Reading the interface between a nanobody and restriction enzyme A

The target is 5-methylcytosine-specific restriction enzyme A from Bacillota, or possibly one domain of it. The binding site spans a helix face, a strand and the adjoining loops.

Target sequence: MPNKDDFLKEIQKLLNGAKSKGASYIDINSGEVHRSLGGYPGKKHAMPSCCDAMYELMKDNDEIISAPQSGKGASLTIRYYI

Starting nanobody (VHH): EVQLVESGGGLVQPGGSLRLSCAASGYTSSIIFMGWYRQAPGKGREFVAAIVGVSYITYADSVKGRFTISRDNSKNTVYLQMNSLRAEDTAVYYCAAFTRLNLSTFYWGQGTQVTVSS

Modelled complex:
Amino acid sequence: MPNKDDFLKEIQKLLNGAKSKGASYIDINSGEVHRSLGGYPGKKHAMPSCCDAMYELMKDNDEIISAPQSGKGASLTIRYYI
Amino acid sequence: EVQLVESGGGLVQPGGSLRLSCAASGYTSSIIFMGWYRQAPGKGREFVAAIVGVSYITYADSVKGRFTISRDNSKNTVYLQMNSLRAEDTAVYYCAAFTRLNLSTFYWGQGTQVTVSS
Repeated sequence: MPNKDDFLKEIQKLLNGAKSKGASYIDINSGEVHRSLGGYPGKKHAMPSCCDAMYELMKDNDEIISAPQSGKGASLTIRYYI
Repeated sequence: EVQLVESGGGLVQPGGSLRLSCAASGYTSSIIFMGWYRQAPGKGREFVAAIVGVSYITYADSVKGRFTISRDNSKNTVYLQMNSLRAEDTAVYYCAAFTRLNLSTFYWGQGTQVTVSS
């Protein structure tokens, strides 16, 4: 089961990859991140930790593209500007 | 720490309107989620509306078109304008928030009663 540090590393890897490709932004979805690291979907998933990692890496100019009603769930999508 | 204080509840007839306010104090610059939940007697707490980040707004289906959430950043206050009120809107309305700096804690206000009755 991935932990918050695993999610932080994966998201940072995605951000660095977008930067190296010259992108001006990247949209990252929590469900896709958790699925790529495993344990989701499933009975025991770490989606709140994934969303916490995504929120922690948000900067003032980044945008919420979509969010679940709880604020933490598989539909959370954040646009990170590079 | 963030403290949330609701106001604006009361008794109103069906079809009427109320405006709820939630004043946030403490370390409010880190708030990333701020919104409203409600709890009717004998029911669980249910989502009503929220602002996520700067401007992403979401509503429960049961209130879309009748309720409007807005925010005054200079006052750290979130509003819920409730129009076309129905008996099923009767509940204690709670303000809720979480912050970028303490993502594990969902802060709650003490609630304000809204009663829709003829």

Residues are numbered sequentially along each chain, not by an antibody scheme. All structures and binding effects here are computed, and none has been tested experimentally.

At the start, the binder's I32 (CDR1), F98 and L103 (CDR3) meet the target's helix at Y55. The binder's V52 and Y56 (CDR2) cover the target's strand, I64 to A67, while binder F33 (CDR1) and F47 (framework) face the target's loop around Q69 to G71. Every edit is to the binder, and each mutant is compared with the parent, the best design so far.

What is the impact of Y56L on predicted binding strength?

Result: Predicted binding strength decreases. In the parent, the binder's Y56 lies along the target's I64, I65, S66 and A67, whereas the mutant cannot be placed reliably. Leucine is hydrophobic, but probably cannot cover a stretch of strand as a flat ring does. The parent stays.

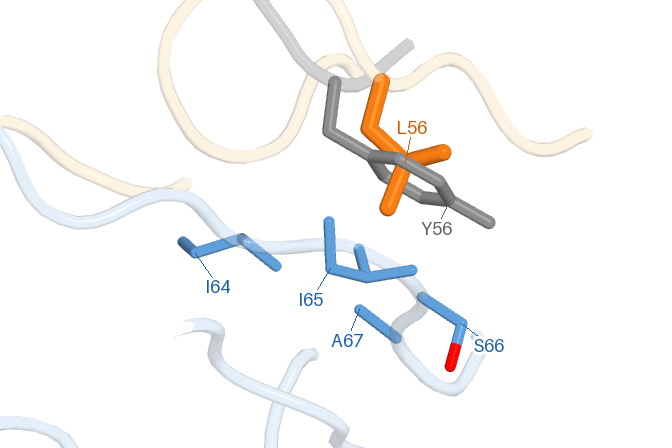
Y56L beside target I64 to A67, with the old side chain gray, the new one orange and target residues blue. In every panel, a dashed line is a polar contact in that particular model; the discussion ignores those that don't recur across predictions.

Would the binder be expected to bind better or worse after V54R/Y59E?

Result: Better, in the model. The binder's V54, in CDR2, has no lasting contact, but arginine there forms a salt bridge with the target's E63 and hydrogen bonds to the backbone of its D60 and D62. Binder position 59 only grazes target Q69, before and after. A positive charge reaching an acidic patch is a plausible cause, though neither edit is tested alone. This mutant becomes the parent.

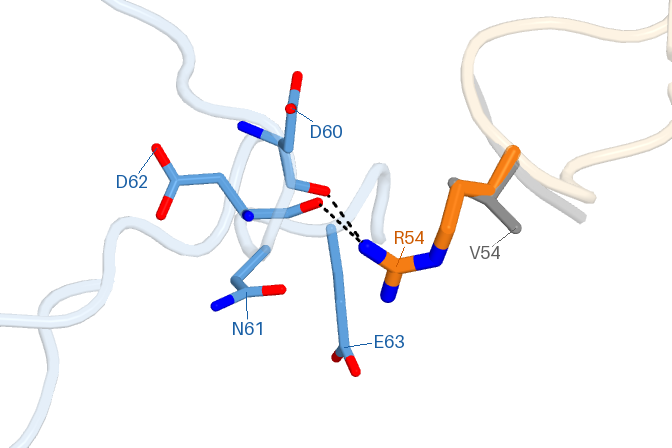
V54R with target D60, N61, D62 and E63.

Will I32V/Y56F/L103Q let the binder engage the target more strongly?

Result: No, about as strongly, by prediction. The binder's V32 still meets target Y55, and its F56 covers the same strand, suggesting that the ring matters more than the hydroxyl. Binder L103 rests against target D52, Y55 and E56 and hydrogen bonds through the backbone to K72; glutamine merely brushes target K4 and E56. New contacts from binder T58 to target Q69 and binder R100 to target M58 may compensate. The parent is kept.

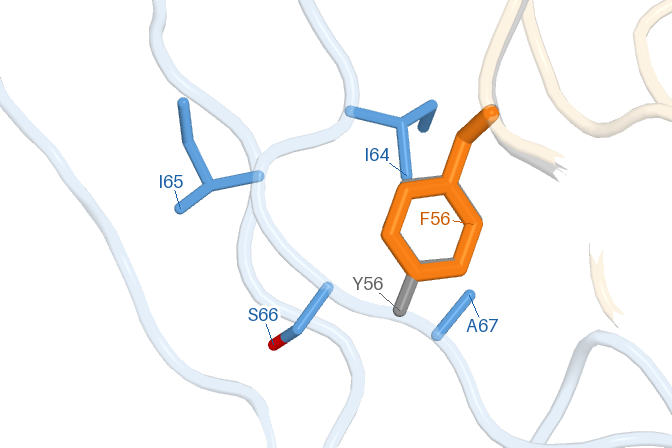
Y56F with target I64, I65, S66 and A67.

How does F98E affect predicted binding strength?

Result: It decreases sharply. The binder's F98 sits against the target's Y55 and K72, and with glutamate no dependable complex emerges. Although a lysine is nearby, a charged group seems a poor substitute for a large nonpolar ring at this spot. The edit is dropped.

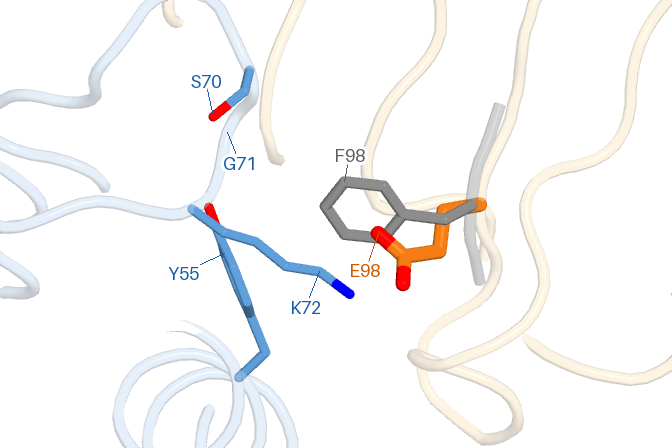
F98E, overlaid on the parent's pose, with target Y55, S70, G71 and K72.

Should the binder bind better or worse after V52I?

Result: Neither, it should be similar. The binder's V52 touches target I64 and A67, while the slightly longer isoleucine touches Y55 and I64. Binder R54 also loses its hydrogen bonds to the backbone of target D60 and D62. The extra carbon appears to rearrange contacts without net benefit, so valine stays.

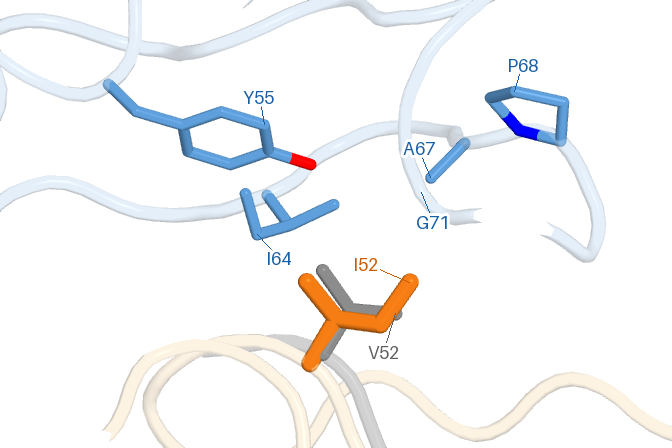
V52I with target Y55, I64, A67, P68 and G71.

Is T58S/F98P predicted to let the binder engage the target more strongly?

Result: No, much less strongly. The binder's T58, in CDR2, only skims target A67, P68 and Q69, whereas its F98 leans on target Y55 and K72. The mutant has no trustworthy placement. Proline removes the ring and constrains the CDR3 backbone, making it the likelier cause, though serine may contribute. Neither edit is kept.

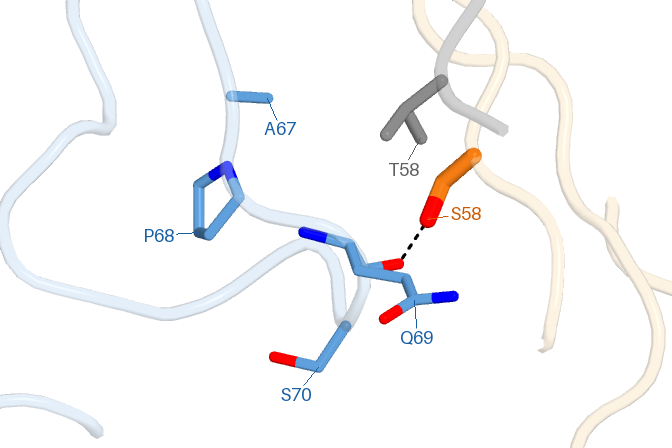
T58S with target A67, P68, Q69 and S70.

What does Y56N/L103F do to predicted binding strength?

Result: It falls steeply, and the model finds no convincing way to seat the binder. Small, polar asparagine replaces the binder ring that covers target I64 to A67, and bulky phenylalanine replaces the leucine against target D52, Y55 and E56. Lost strand coverage, crowding at the helix or both could be responsible. The parent stands.

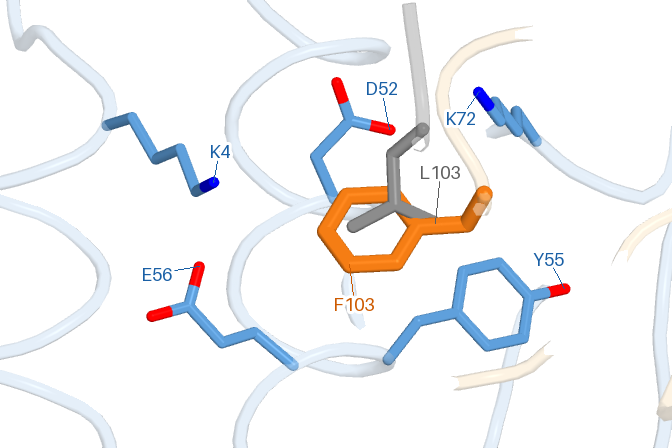
L103F with target K4, D52, Y55, E56 and K72.

Would the binder be expected to bind better or worse after G53F/Y56M/T58W?

Result: Far worse, apparently. The binder's G53 lightly touches target I64, and its T58 lightly touches target A67 to Q69. Both now carry large rings, while flexible methionine replaces the ring on the strand. No reliable complex results, perhaps because CDR2 no longer matches the surface, but the edits cannot be separated. All are discarded.

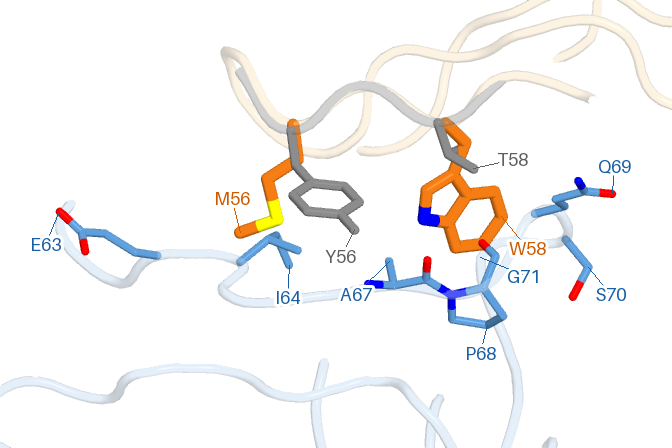
Y56M and T58W, overlaid on the parent's pose, with target E63, I64 and A67 to G71.

Will F33W/V52I/F98L let the binder engage the target more strongly?

Result: No, less strongly, according to the prediction. The binder's W33 gains a hydrogen bond to the backbone of target Q69 but gives up phenylalanine's fit against S70 and G71. Binder L98 leaves target Y55 and K72 and just grazes S70, and binder I52 retains only target I64. Binder R54 and L103 also lose touch with target D62 and E56, respectively. Since V52I alone is neutral, the aromatic replacements are the main suspects. The parent is unchanged.

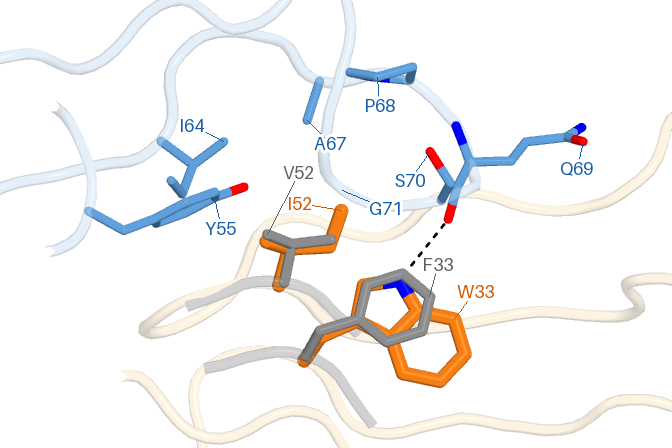
V52I and F33W with target Y55, I64 and A67 to G71.

What is the impact of I32S/Y56R/T58R on predicted binding strength?

Result: It decreases greatly, leaving the binder's position uncertain. Serine removes most of the nonpolar surface that binder I32 offers target Y55, and two arginines now face the target's uncharged stretch from I64 to Q69. Unlike binder R54, they may find no acidic partner. None of these edits carries forward.

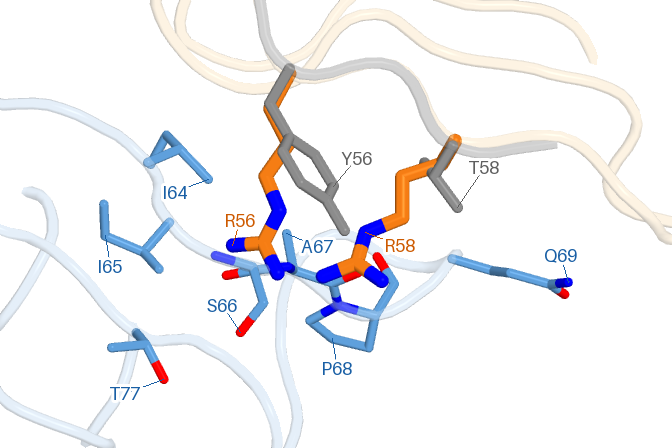
Y56R and T58R, overlaid on the parent's pose, with target I64 to Q69 and T77.

Should the binder bind better or worse after I32Y/T58V/L103Y?

Result: Much worse, in the model, which yields no credible arrangement. The binder's I32 and L103 both touch target Y55, so two tyrosines in their place may crowd the helix. Valine also removes the hydroxyl of binder T58 near target A67 to Q69, with unknown effect. The parent is retained.

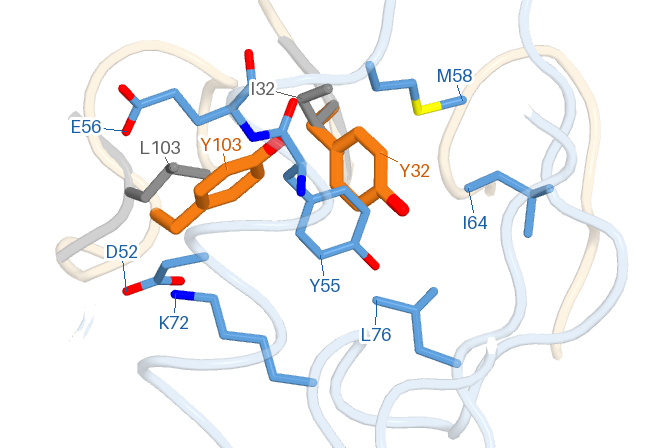
L103Y and I32Y, overlaid on the parent's pose, with target residues including D52, Y55, E56, I64 and K72.

Is I32V predicted to let the binder engage the target more strongly?

Result: No, about as strongly. Valine meets the target's Y55 just as isoleucine does, so the missing carbon seems dispensable. Binder R54 adds a hydrogen bond to the backbone of target N61, and binder R100 comes against target Y55, without overall gain. Isoleucine stays.

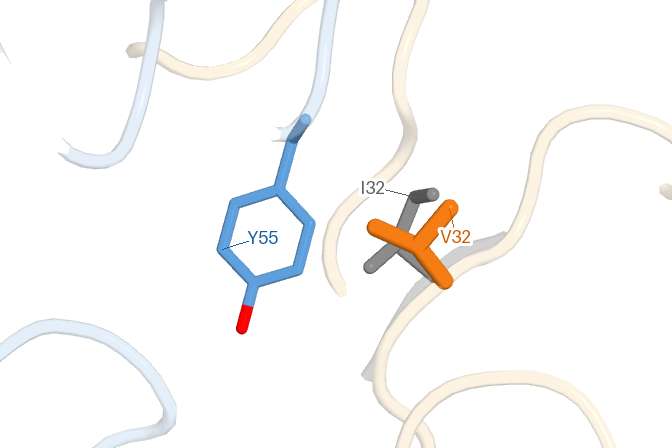
I32V with target Y55.

How does F33Y affect predicted binding strength?

Result: It increases greatly. The binder's F33 rests on target S70 and G71. Tyrosine keeps that fit, extends it to Q69 and hydrogen bonds to the Q69 backbone. The added hydroxyl probably secures an exposed backbone group without disturbing the ring. The earlier W33 also bonds there but loses the packing, suggesting that the combination matters. This mutant becomes the parent.

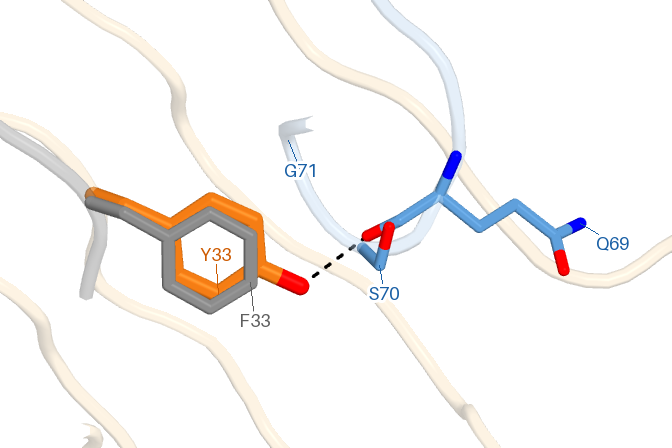
F33Y with target Q69, S70 and G71.

Would the binder be expected to bind better or worse after L103Y/F106G?

Result: Worse, apparently. The binder's L103 touches target D52 and Y55 and bonds through the backbone to K72, but tyrosine holds no steady contact. Glycine at binder position 106, in CDR3, loses a faint contact with target S70 and may loosen the loop. Binder Y56 gains a hydrogen bond to the backbone of target A67, and binder R100 meets target Y55, evidently without making up the loss. Both edits are dropped.

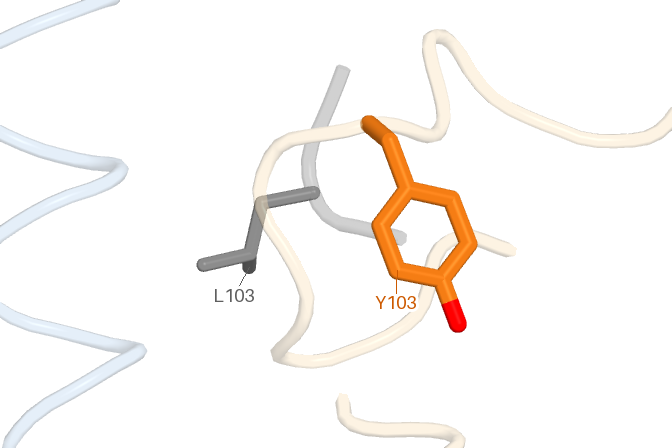
L103Y, with the parent binder laid onto the mutant's pose and no target residue near enough to draw.

Will R100K/N102R/F106M let the binder engage the target more strongly?

Result: Yes, more strongly, by prediction. The binder's R100, which began in a salt bridge with target D60, now hydrogen bonds in the parent to the backbone of target E56 and M58. Lysine keeps these bonds and also nestles against E56. Neither binder R102 nor M106 touches the target consistently. A positive charge near the helix end makes chemical sense, but arginine supplies that too, and the contacts explain the gain only in part. All three edits enter the new parent.

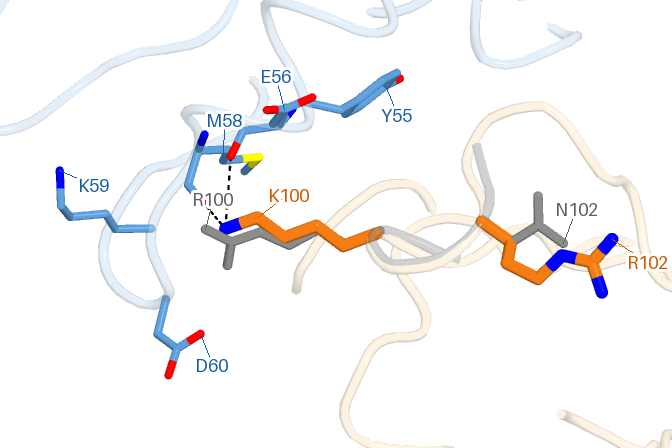
R100K and N102R with target Y55, E56, M58, K59 and D60.

What does I32P/G53P/S104D do to predicted binding strength?

Result: It drops markedly. The binder's P32 still meets target Y55, P53 settles against target M58 and I64, and D104 in CDR3 brushes target D52 as well as K72. However, binder V52 loses target A67, and binder F98 loses target G71. The prolines may distort their loops, and aspartate may be repelled by target D52. The parent stays.

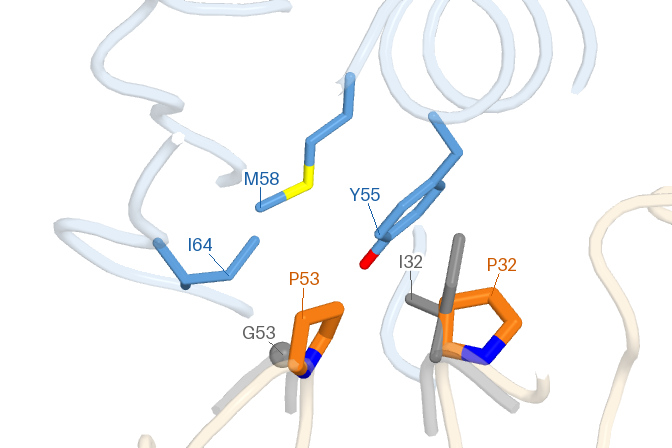
G53P and I32P with target Y55, M58 and I64.

Should the binder bind better or worse after Y56P?

Result: Far worse, in the model. The binder's Y56 spans target I64 to A67, whereas proline makes no lasting contact. Its compact ring probably cannot reach across the strand, and it may bend CDR2 as well. Tyrosine is kept.

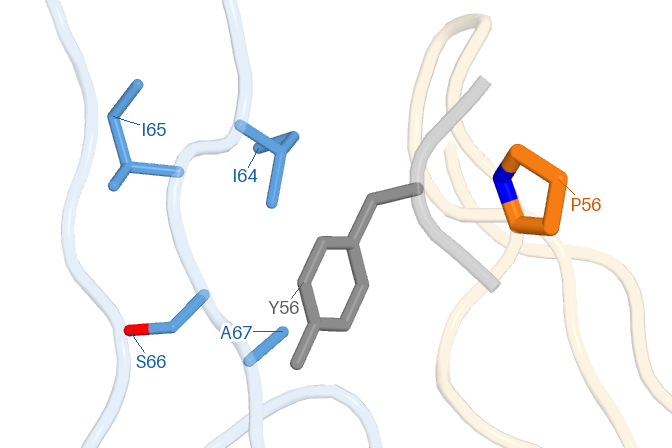
Y56P with target I64, I65, S66 and A67.

Is Y33H/T58I predicted to let the binder engage the target more strongly?

Result: No, far less strongly, and the complex cannot be modeled with confidence. Histidine is shorter than the binder's Y33 and may be unable both to reach the backbone of target Q69 and to cover S70 and G71. Isoleucine adds nonpolar bulk at binder position 58, beside the same target loop, so either edit could matter. The parent stands.

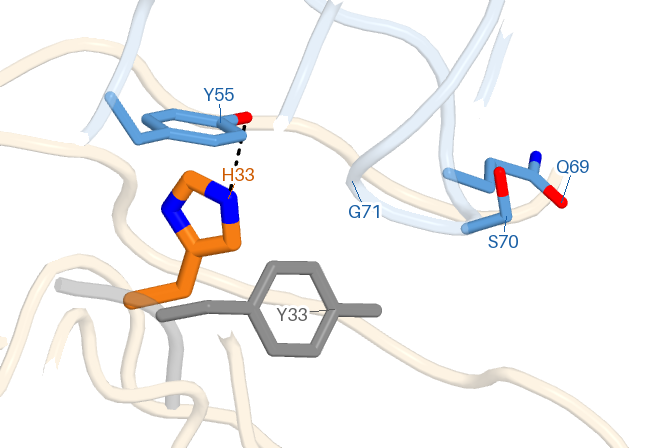
Y33H with target Y55, Q69, S70 and G71.

What is the impact of I32L/V52W/Y56W on predicted binding strength?

Result: It decreases sharply, with no settled placement for the binder. Binder V52 fits among target Y55, I64 and A67, where tryptophan is probably too large. Leucine changes the shape offered to target Y55, and the second tryptophan enlarges the ring on the strand, but neither can be judged separately. The edits are not kept.

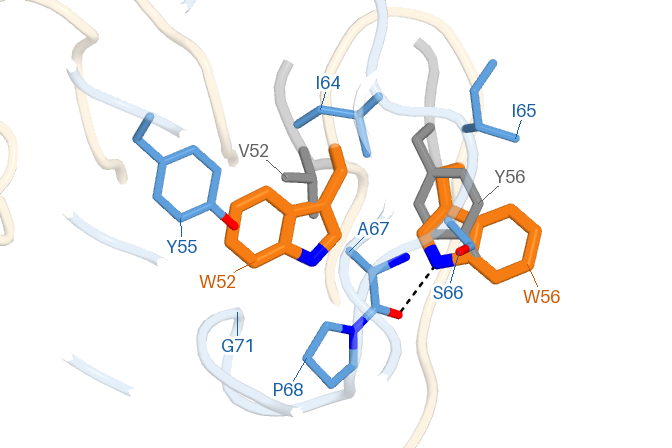
V52W and Y56W with target Y55, I64 to P68 and G71.

The best design overall carries F33Y/V54R/Y59E/R100K/N102R/F106M. It is predicted to bind far better than the starting nanobody, and its interface is modeled with confidence.

Final sequence: EVQLVESGGGLVQPGGSLRLSCAASGYTSSIIYMGWYRQAPGKGREFVAAIVGRSYITEADSVKGRFTISRDNSKNTVYLQMNSLRAEDTAVYYCAAFTKLRLSTMYWGQGTQVTVSS

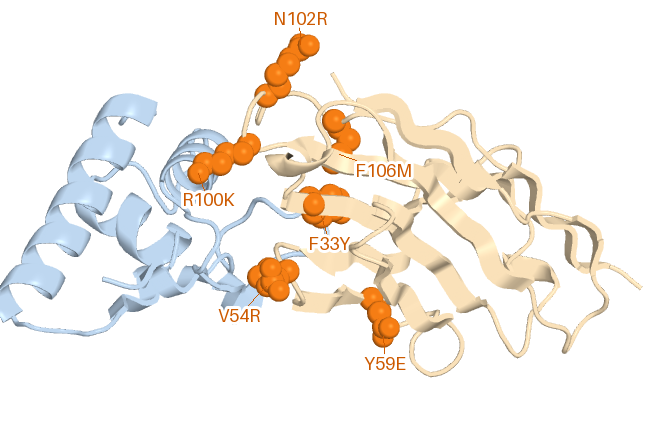
The whole final complex, with the target pale blue, the binder pale orange and side chains that differ from the start as orange spheres.

Against this target, the predictions favor three aromatic side chains on the binder. Tyrosine at 33 covers the target's Q69 to G71 and bonds to the Q69 backbone, with binder F47 alongside. Tyrosine at 56, or apparently phenylalanine, lies along the target's I64 to A67. Phenylalanine at 98 meets the target's Y55, G71 and K72.

Around target Y55, the predictions favor modest aliphatic residues: isoleucine or valine at binder positions 32 and 52, and leucine at 103, although a mutant with glutamine there holds level. Positive residues at binder positions 54 and 100 appear to suit the target's acidic region from E56 to E63. Both R54 and K100 arrive with other edits, however, and R54 is not among the final design's steady contacts.

The predictions disfavor nonaromatic residues at binder positions 56 and 98. They also suggest avoiding large rings at 32, 52, 53, 58 and 103, and prolines in the contacting loops, though most of that evidence comes from mutants with several edits.